# Notebook: a nanobody against a Dirigent protein from Poaceae

The target is a Dirigent protein from Poaceae, and the binder is a nanobody; residues are numbered sequentially along each chain.

Target: MHLHQFPALPGVPNRNEYGVINSTEPIGFGQMYVHDWFLTTGSNANENVVGRLQGFHLQAGQTTTSWYMAHTMVFSDGSFAGSTIEVFGLFGVKPNGQWSITGGTGTFASAHGTIKFTNSQSSTATDDIRELDIHVFHTPEAVV

Starting binder: EVQLVESGGGLVQAGGSLRLSCVASGITIEYLKMAWYRQPPGNERDWVATIDYDRTFYADSVKGRFTVSRDNAKNTLYLQMNSLEPEDTATYYCWDFLPRIWGQGTLVTVSS

The two are predicted to dock like this:
Amino acid sequence: MHLHQFPALPGVPNRNEYGVINSTEPIGFGQMYVHDWFLTTGSNANENVVGRLQGFHLQAGQTTTSWYMAHTMVFSDGSFAGSTIEVFGLFGVKPNGQWSITGGTGTFASAHGTIKFTNSQSSTATDDIRELDIHVFHTPEAVV
Amino acid sequence: EVQLVESGGGLVQAGGSLRLSCVASGITIEYLKMAWYRQPPGNERDWVATIDYDRTFYADSVKGRFTVSRDNAKNTLYLQMNSLEPEDTATYYCWDFLPRIWGQGTLVTVSS
């Protein structure tokens, strides 16, 4: 699954994130963006959207860049449509990393797990494409 | 502390060449996505070139004349500018996508 981030860049249109706090602190400590990043099965941004990561990222490092990511993955297609996964984690100086799945709704009630992300070779000059490897575990809910 | 410091700008005659440097400190740039932008006098910043790992991208106006590269041992991003034209006159900035920071800029003036 592929995440499409279109960073907020000066003079570049059609971005899927917006700066809500501009920081003047060293390395941008306290800088904050809201984002609505979309997901596709393949790496092409023109494919059908199968979900979204909606939330924010906050530069929370005073000495090393450390973007705190807090977002909900919302599925819009297939058998998971309307279900969500709650995702938290960091995006730091390394292009690859992991995020934590800490909950969910619908099909993913009680969800936990990890998301591994890597930079895609399909990234462009202005746009970042991240390959996501999603490992979600959940227990089917029983209504008694 | 992460900083980007550009250098190598100056006055050059049309048809000439310059190499700009962007020295990074506080971050290792080897795998980072980085770019060169330029701001002509009285205009907005324009994208010039991007390096993403081993892939390079160029604006049409500079393709074939400019080359972006990096030297990982020196933690430095370069922009080699050849066949310079007066319209290349601008302040050149390096940009690092991860920390989302600019350098201070270096002025290039191309005289006819």
């Amino acid at each position: 699954m592929h995440l499409h981030q279109f960073p907020a860049l000066p003079g570049v249109p059609n971005r899927n994130e917006y700066g809500v706090i501009n920081s003047t602190e060293p390395i941008g400590f306290g800088q904050m963006y809201v984002h609505d990043w979309f997901l596709t099965t393949g790496s092409n941004a023109n494919e059908n959207v199968v979900g979204r990561l909606q939330g924010f990222h906050l530069q929370a490092g005073q000495t090393t860049t450390s973007w705190y990511m807090a977002h909900t993955m919302v599925f819009s297609d297939g058998s998971f449509a309307g279900s969500t996964i709650e995702v938290f984690g960091l995006f730091g100086v390394k292009p690859n990393g992991q995020w934590s799945i800490t909950g969910g709704t619908g099909t993913f009630a009680s969800a936990h797990g990890t998301i591994k992300f890597t930079n895609s070779q399909s990234s462009t000059a202005t746009d970042d494409i991240r390959e996501l490897d999603i490992h979600v575990f959940h227990t089917p809910e029983a209504v008694v | 502390e992460v900083q980007l410091v550009e250098s190598g700008g100056g006055l050059v005659q049309a048809g000439g060449s310059l190499r700009l440097s962007c020295v990074a400190s506080g971050i290792t740039i080897e795998y980072l996505k980085m770019a060169w932008y330029r701001q002509p006098p009285g205009n907005e910043r324009d994208w010039v070139a991007t390096i993403d790992y081993d892939r390079t991208f160029y604006a049409d106006s500079v393709k074939g004349r400019f080359t972006v590269s990096r030297d990982n041992a020196k933690n430095t991003l370069y922009l080699q500018m050849n066949s310079l034209e007066p319209e290349d006159t601008a302040t050149y900035y390096c940009w690092d996508f991860l920390p989302r920071i600019w350098g201070q800029g270096t002025l290039v003036t191309v005289s006819s």

The structures and binding effects described here are all computed, not measured, and would need experiments to confirm them.

## Round 1: F97Y/R100Y

Swapping two CDR3 residues for tyrosine, F97Y/R100Y is predicted to weaken binding, so the starting design remains the parent. In the parent, F97 packs on the target's L9, while R100 forms a salt bridge with E17, hydrogen-bonds to H57 and packs on Y33 and W67. In the variant the pose shifts: Y97 takes over a hydrogen bond to E17 and packs on P7 and Y33, and Y100 moves to P10 and N22. Losing the charge pairing at E17 may be part of the cost.

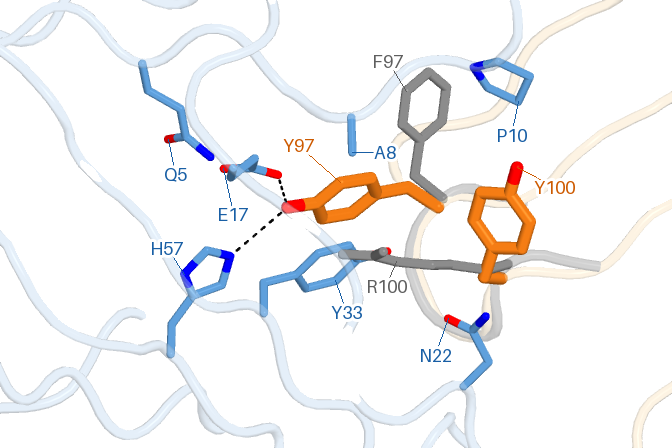
F97Y and R100Y in orange over the old side chains in gray, with target residues including E17, Y33 and H57 in blue; the old binder is laid onto the new pose. Here and below, any dashes link polar atoms that lie close in one sampled model; the text goes by what most predictions agree on, which may be fewer bonds.

## Round 2: D52F/R55D/F57E/R100G

This mutation set, three changes in CDR2 and one in CDR3, is predicted to weaken binding sharply; the parent stands. The parent's D52 hydrogen-bonds to N119, R55 packs on Q121 and hydrogen-bonds to the backbone of Q121 and S123, and F57 packs on T124 and A125. R100 holds E17, as before. The variant's pose is too uncertain to read new contacts from. One plausible factor is that G100 has no side chain with which to replace the arginine's contacts.

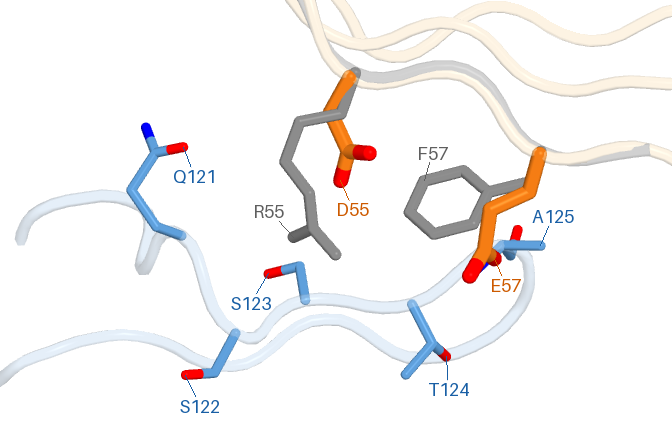
R55D and F57E, laid onto the earlier design's pose, near target residues Q121, S123, T124 and A125.

## Round 3: I27Y/W95N/R100K

With I27Y in CDR1 and W95N/R100K in CDR3, binding is again predicted to weaken, and the parent is kept. Before the change, the binder's I27 packs on V93, W95 packs on L9, and R100 pairs with E17. The model gives no trustworthy placement for the three new side chains. Polar N95 probably suits the greasy L9 less well than tryptophan does, but the three effects cannot be separated.

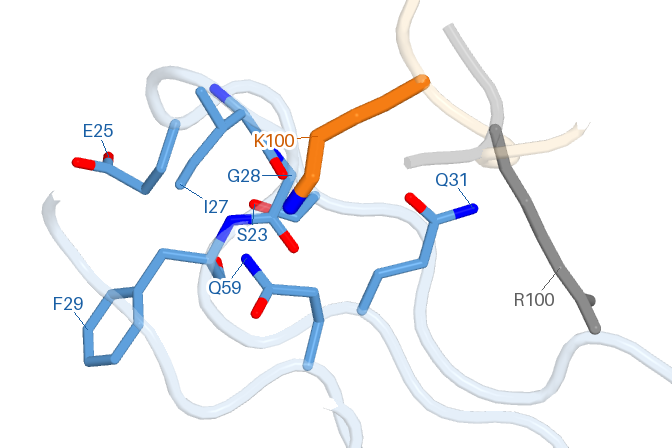
R100K, laid onto the earlier design's pose, with target residues including E25, I27, Q31 and Q59.

## Round 4: D52N/R100H

D52N/R100H is predicted to weaken binding, leaving the parent in place. It touches two polar contacts: D52 with N119, and R100 with E17 and H57. D52N removes a negative charge and R100H shortens a long, positively charged side chain. The variant's interface is not modelled confidently, so which change matters more stays open. Histidine may simply be a weaker partner for the acidic E17.

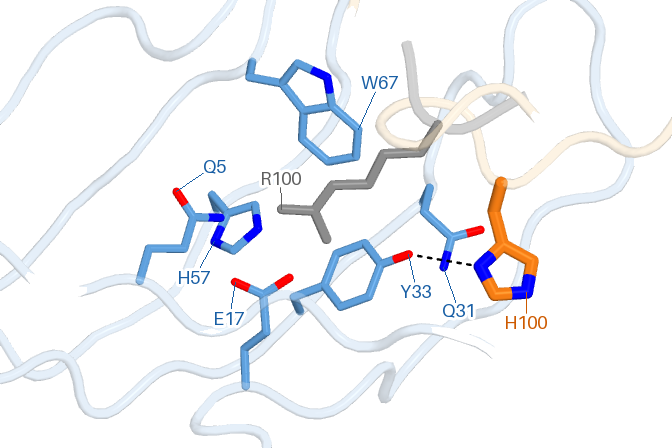
R100H with target residues including E17, Y33, H57 and W67.

## Round 5: L32F/Y53R/L98I/P99S

Four mutations across the three CDRs, L32F/Y53R/L98I/P99S, are predicted to leave binding about the same, and the parent is retained. F32 now packs on V93, which L32 only grazed, and R53 comes just within reach of N119. At position 98, leucine packs on T65, F91, G92 and V93; isoleucine keeps the F91 contact and the backbone hydrogen bond to W67 but drops the others. S99 grazes I27 and T65, just as P99 did. The small gains and losses may offset each other.

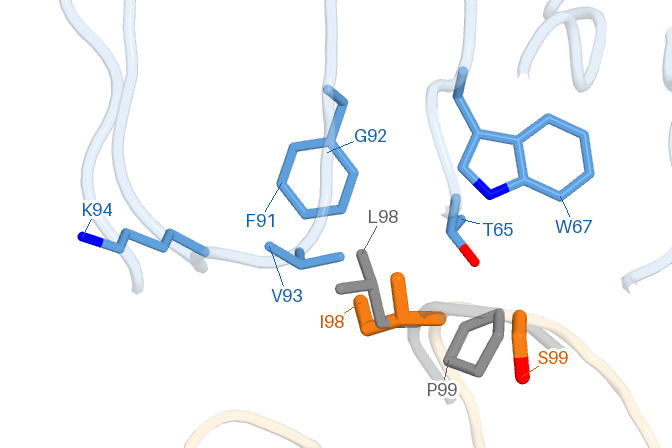
L98I and P99S with target residues including T65, W67, F91 and V93.

## Round 6: F97Y/P99N/R100Y

Round 1's two tyrosines return with P99N added, and F97Y/P99N/R100Y is predicted to strengthen binding greatly. It becomes the new parent. Y100 hydrogen-bonds to E17 and H57 and packs on E17, Y33 and W67. Y97 packs on P7 and T126 and hydrogen-bonds to the backbone of A125. N99 hydrogen-bonds to T65, and its backbone bonds to Q31. Only P99N separates this variant from round 1, so asparagine appears to be what makes the tyrosine pair work, perhaps by giving the loop polar anchors.

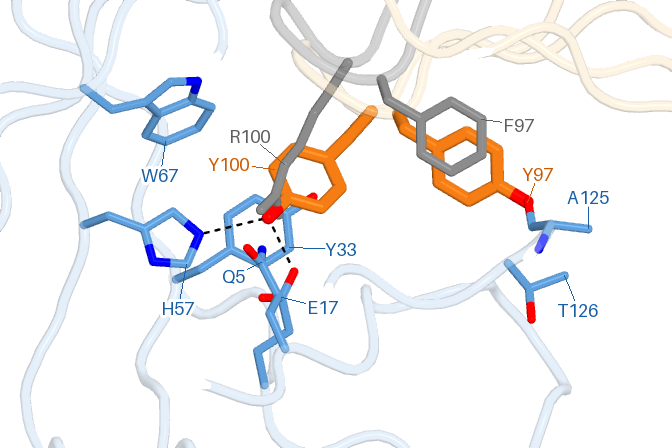
F97Y and R100Y with target residues including E17, Y33, H57 and T126.

## Round 7: I27Y/Y100R

Returning position 100 to arginine alongside a CDR1 change, I27Y/Y100R is predicted to weaken binding, and the round 6 design stays the parent. R100 regains a salt bridge with E17 and contacts Y33, but it loses Y100's hydrogen bond to H57 and its packing on W67. Y27 makes no steady contact, where the binder's I27 had grazed the target's I27. The charge at E17 does not seem to make up for the lost aromatic ring, though I27Y may contribute.

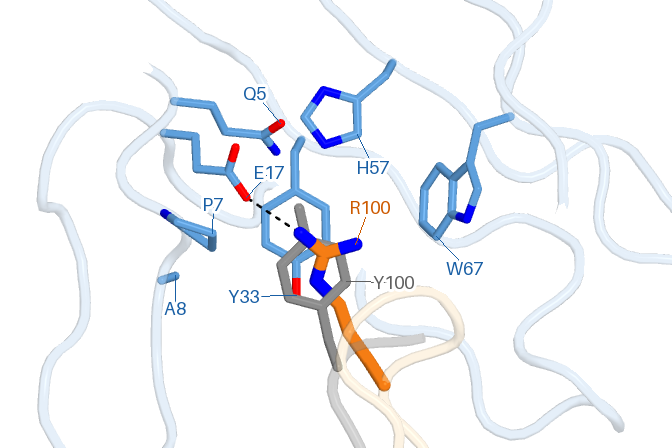
Y100R with target residues including E17, Y33, H57 and W67.

## Round 8: R55N/Y97F/N99F/Y100H

Binding is predicted to weaken sharply with R55N/Y97F/N99F/Y100H, so the parent holds. N55 loses every steady contact that R55 made around Q121 and S123. F97 gains L9 but gives up its hydrogen bond to the backbone of A125. F99 packs on W67 in place of the polar contacts to Q31 and T65, and H100 touches A8 and Y33 but no longer E17 or H57. The pose shifts, and L98 drops its contacts with T65, W67 and F91. Losing so many polar contacts at once probably hurts.

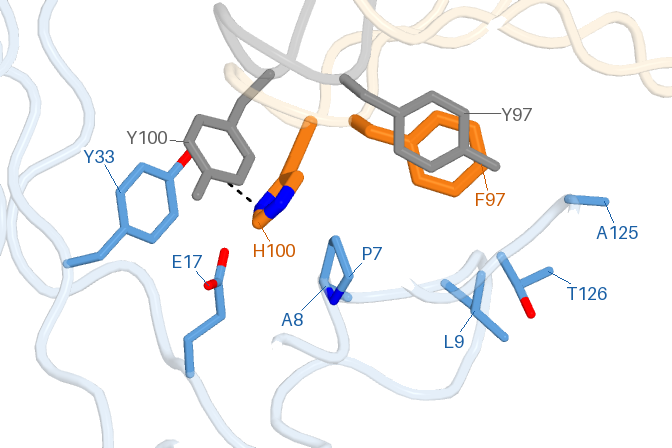
Y97F and Y100H with target residues including P7, E17, Y33 and T126.

## Round 9: L98S/Y100H

L98S/Y100H, both in CDR3, is predicted to weaken binding sharply; the parent is unchanged. L98 packs among T65, W67, F91, G92 and V93, and its backbone hydrogen-bonds to W67. S98 only brushes W67. H100 keeps Y33 but loses E17, H57 and W67. Serine is small and polar, a likely poor match for this largely hydrophobic patch.

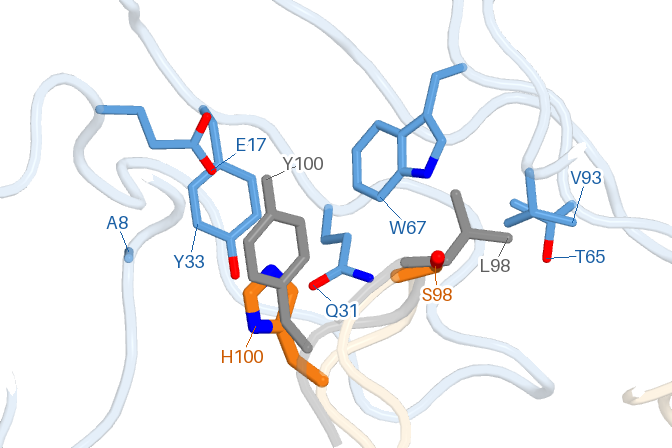
L98S and Y100H with target residues including E17, Y33, W67 and V93.

## Round 10: Y53G/I101L

One mutation in CDR2 and one in CDR3, Y53G/I101L, are predicted to strengthen binding, and the pair is carried into the new parent. Neither Y53 nor I101 holds a steady contact with the target, and neither do G53 and L101. The contacts therefore offer no explanation, and the two mutations cannot be told apart.

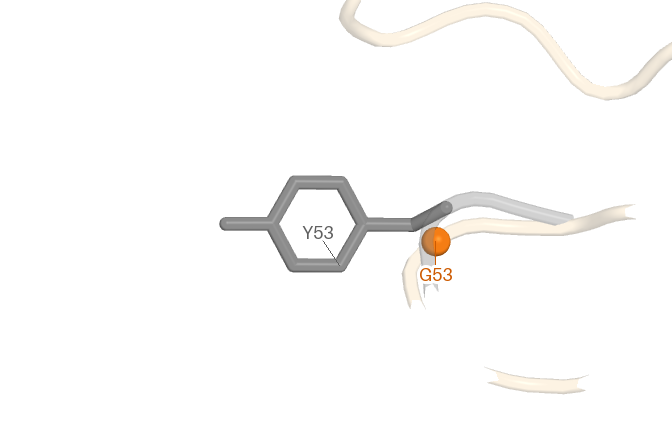
Y53G, with no target residue close enough to be drawn.

## Round 11: G26V/I27F/L32H/Y97F

Three CDR1 mutations and one in CDR3, G26V/I27F/L32H/Y97F, are predicted to strengthen binding, giving a new parent. F27 packs on the target's I27, which the binder's I27 only grazed. V26 skims I27 and T63, and H32 touches V93 as lightly as L32 did. F97 keeps P7 and T126 but loses the hydrogen bond to the backbone of A125. Nearby, Q3 now packs on P26 and hydrogen-bonds to the backbone of I27, while V2 lets go of both residues. The larger hydrophobic surface of F27 may help, though no mutation is tested alone.

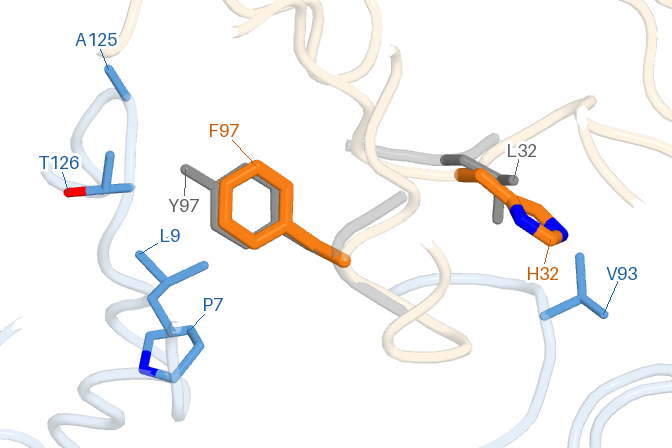
L32H and Y97F with target residues including P7, V93, A125 and T126.

## Round 12: R55I/F97W/L98P/N99T

R55I/F97W/L98P/N99T is predicted to weaken binding sharply, and the parent stays. I55 barely reaches Q121. W97 exchanges T126 for F91, while P98 keeps T65 and the backbone bond to W67 but loses F91 and V93. T99 retains the backbone bond to Q31 without the hydrogen bond to T65. D52 also loses N119. Isoleucine cannot make the side-chain hydrogen bonds of R55, a likely part of the loss.

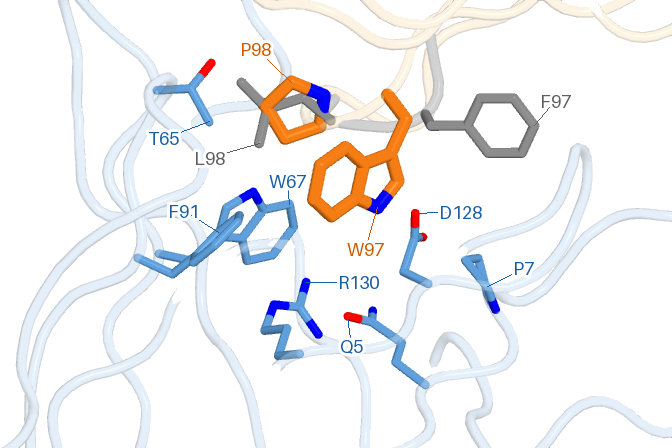
F97W and L98P with target residues including P7, T65, W67 and F91.

## Round 13: N99F/Y100R

In CDR3, N99F/Y100R is predicted to weaken binding sharply, so the parent remains. F99 packs on I27 and T65 and keeps the backbone bond to Q31, but the hydrogen bond to T65 disappears. R100 has its salt bridge with E17 and still contacts Y33 and H57, yet loses W67. Phenylalanine's nonpolar side chain cannot replace asparagine's hydrogen bond, which may matter here.

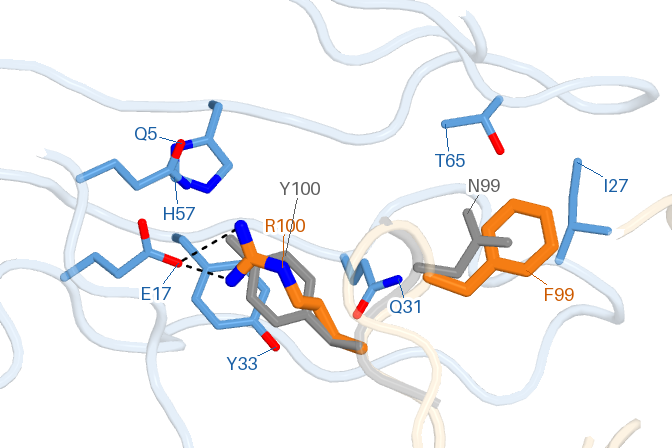
N99F and Y100R with target residues including E17, I27, H57 and T65.

## Round 14: L98T/Y100L

L98T/Y100L is predicted to weaken binding sharply; the parent is kept. T98 holds T65 and the backbone bond to W67 but loses F91 and V93. L100 still packs on Y33 and W67, without the hydrogen bonds to E17 and H57. Leucine's side chain cannot form hydrogen bonds, so greasy packing alone seems a poor substitute for tyrosine.

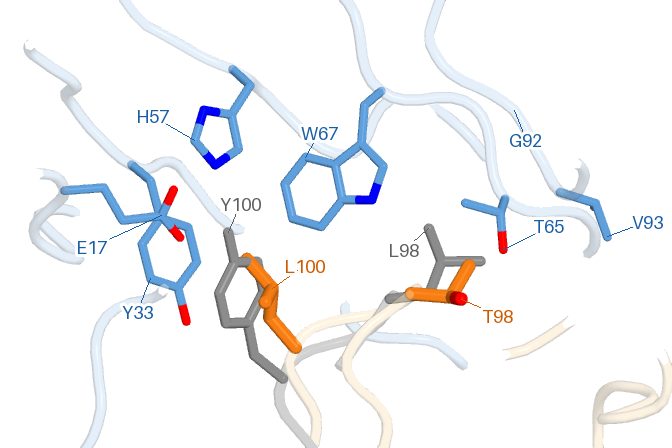
L98T and Y100L with target residues including E17, Y33, H57 and V93.

## Round 15: N99F/Y100H

Pairing N99F with histidine instead, N99F/Y100H is also predicted to weaken binding sharply, and the parent does not change. F99 packs on I27 and T65 but loses both hydrogen bonds, to Q31 and T65. H100 packs only on Y33, giving up E17, H57 and W67. The smaller histidine probably covers less of this site than tyrosine.

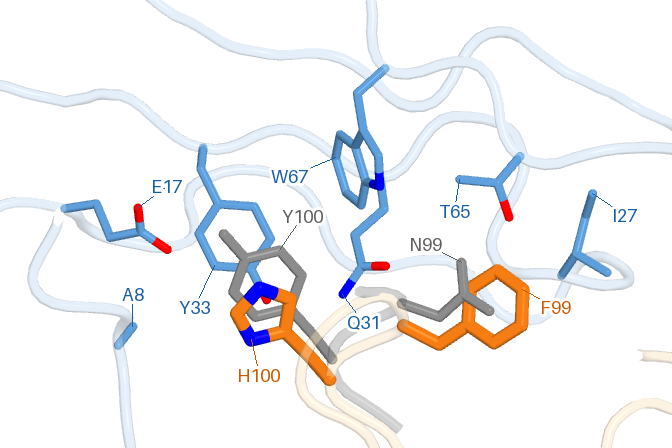
N99F and Y100H with target residues including E17, Q31, Y33 and T65.

## Round 16: R55Y/F97I

One mutation in CDR2 and one in CDR3, R55Y/F97I, are predicted to weaken binding, and the parent stays. Y55 only grazes Q121, losing R55's hydrogen bonds to the backbone of Q121 and S123. I97 keeps P7 but drops T126. Isoleucine lacks the aromatic ring of F97, which may explain some of the loss, as may position 55.

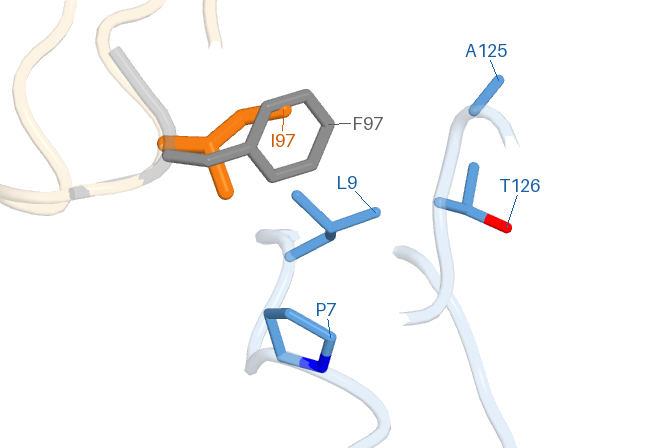
F97I with target residues P7, L9, A125 and T126.

## Round 17: V26F/Y31M/R55S/L98M

V26F/Y31M/R55S/L98M is predicted to weaken binding sharply, so the parent is retained. M98 keeps all of L98's contacts and adds G92, so its own contacts do not account for the loss. Elsewhere, S55 has no steady contact, M31 trades V93 and K94 for P95, and F26 still only grazes I27. D52 loses N119, and Q3 loses P26 and I27. The short S55 probably cannot reach as R55 does.

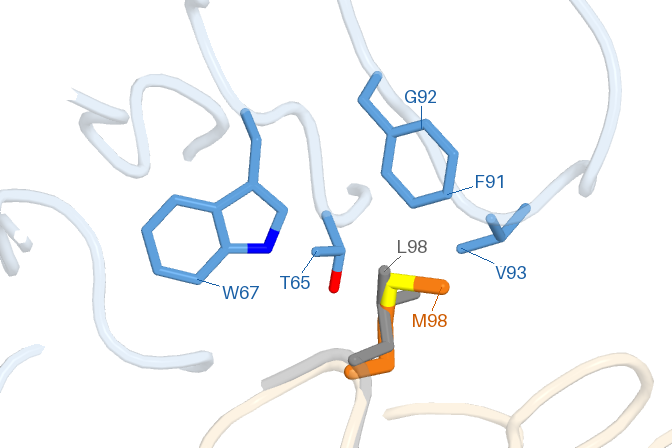
L98M with target residues including T65, W67, F91 and V93.

## The best design

The best design is the parent set in round 11. It carries G26V/I27F/L32H/Y53G/P99N/R100Y/I101L relative to the start, and its binding is predicted to be far stronger.

Final binder: EVQLVESGGGLVQAGGSLRLSCVASVFTIEYHKMAWYRQPPGNERDWVATIDGDRTFYADSVKGRFTVSRDNAKNTLYLQMNSLEPEDTATYYCWDFLNYLWGQGTLVTVSS

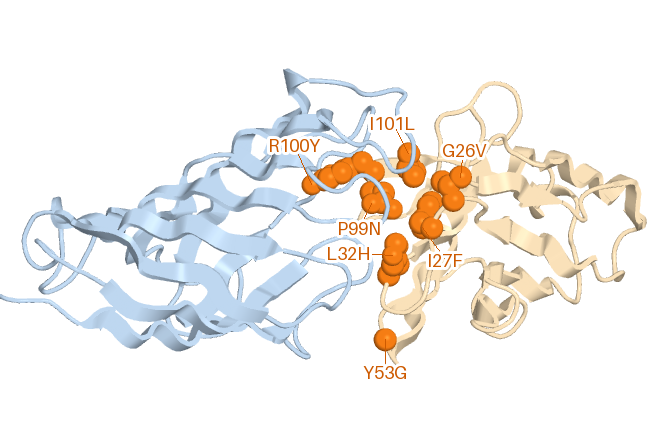
The whole final complex, target pale blue and binder pale orange, with the side chains that differ from the start as orange spheres.

## What this target wants from a binder

The predictions favor a CDR3 that combines aromatic, hydrophobic and polar side chains. Position 100 wants tyrosine, which both hydrogen-bonds to E17 and H57 and packs on Y33 and W67. Arginine, histidine and leucine each keep only part of that, and every variant carrying them in place of Y100 is predicted to be weaker. Tyrosine needs the right neighbor, though: it helps with N99 and not with P99.

Position 99 favors asparagine, for its contacts with Q31 and T65; phenylalanine and threonine fare worse, always alongside other mutations. Position 98 favors leucine against T65, F91 and V93. Serine, threonine and proline lose much of that packing, isoleucine is roughly neutral in its set, and methionine's poor result remains unexplained. At 97, an aromatic residue that packs on P7 and T126 looks suitable, with both tyrosine and phenylalanine appearing in improved designs.

In CDR2, R55 is worth keeping for its hydrogen bonds to the backbone of Q121 and S123. Aspartate, asparagine, isoleucine, tyrosine and serine all appear there in weaker variants, though never alone. D52, which contacts N119, also looks worth keeping, on thinner evidence. In CDR1, phenylalanine at 27 suits the target's I27, while tyrosine appears only in weaker sets. K33, which pairs with D128, was never varied, so its importance is inferred from contacts alone.

The things to avoid are trading the polar contacts at 55 and 99 for greasy bulk, putting small or polar residues at 98, and relying on charge alone at 100.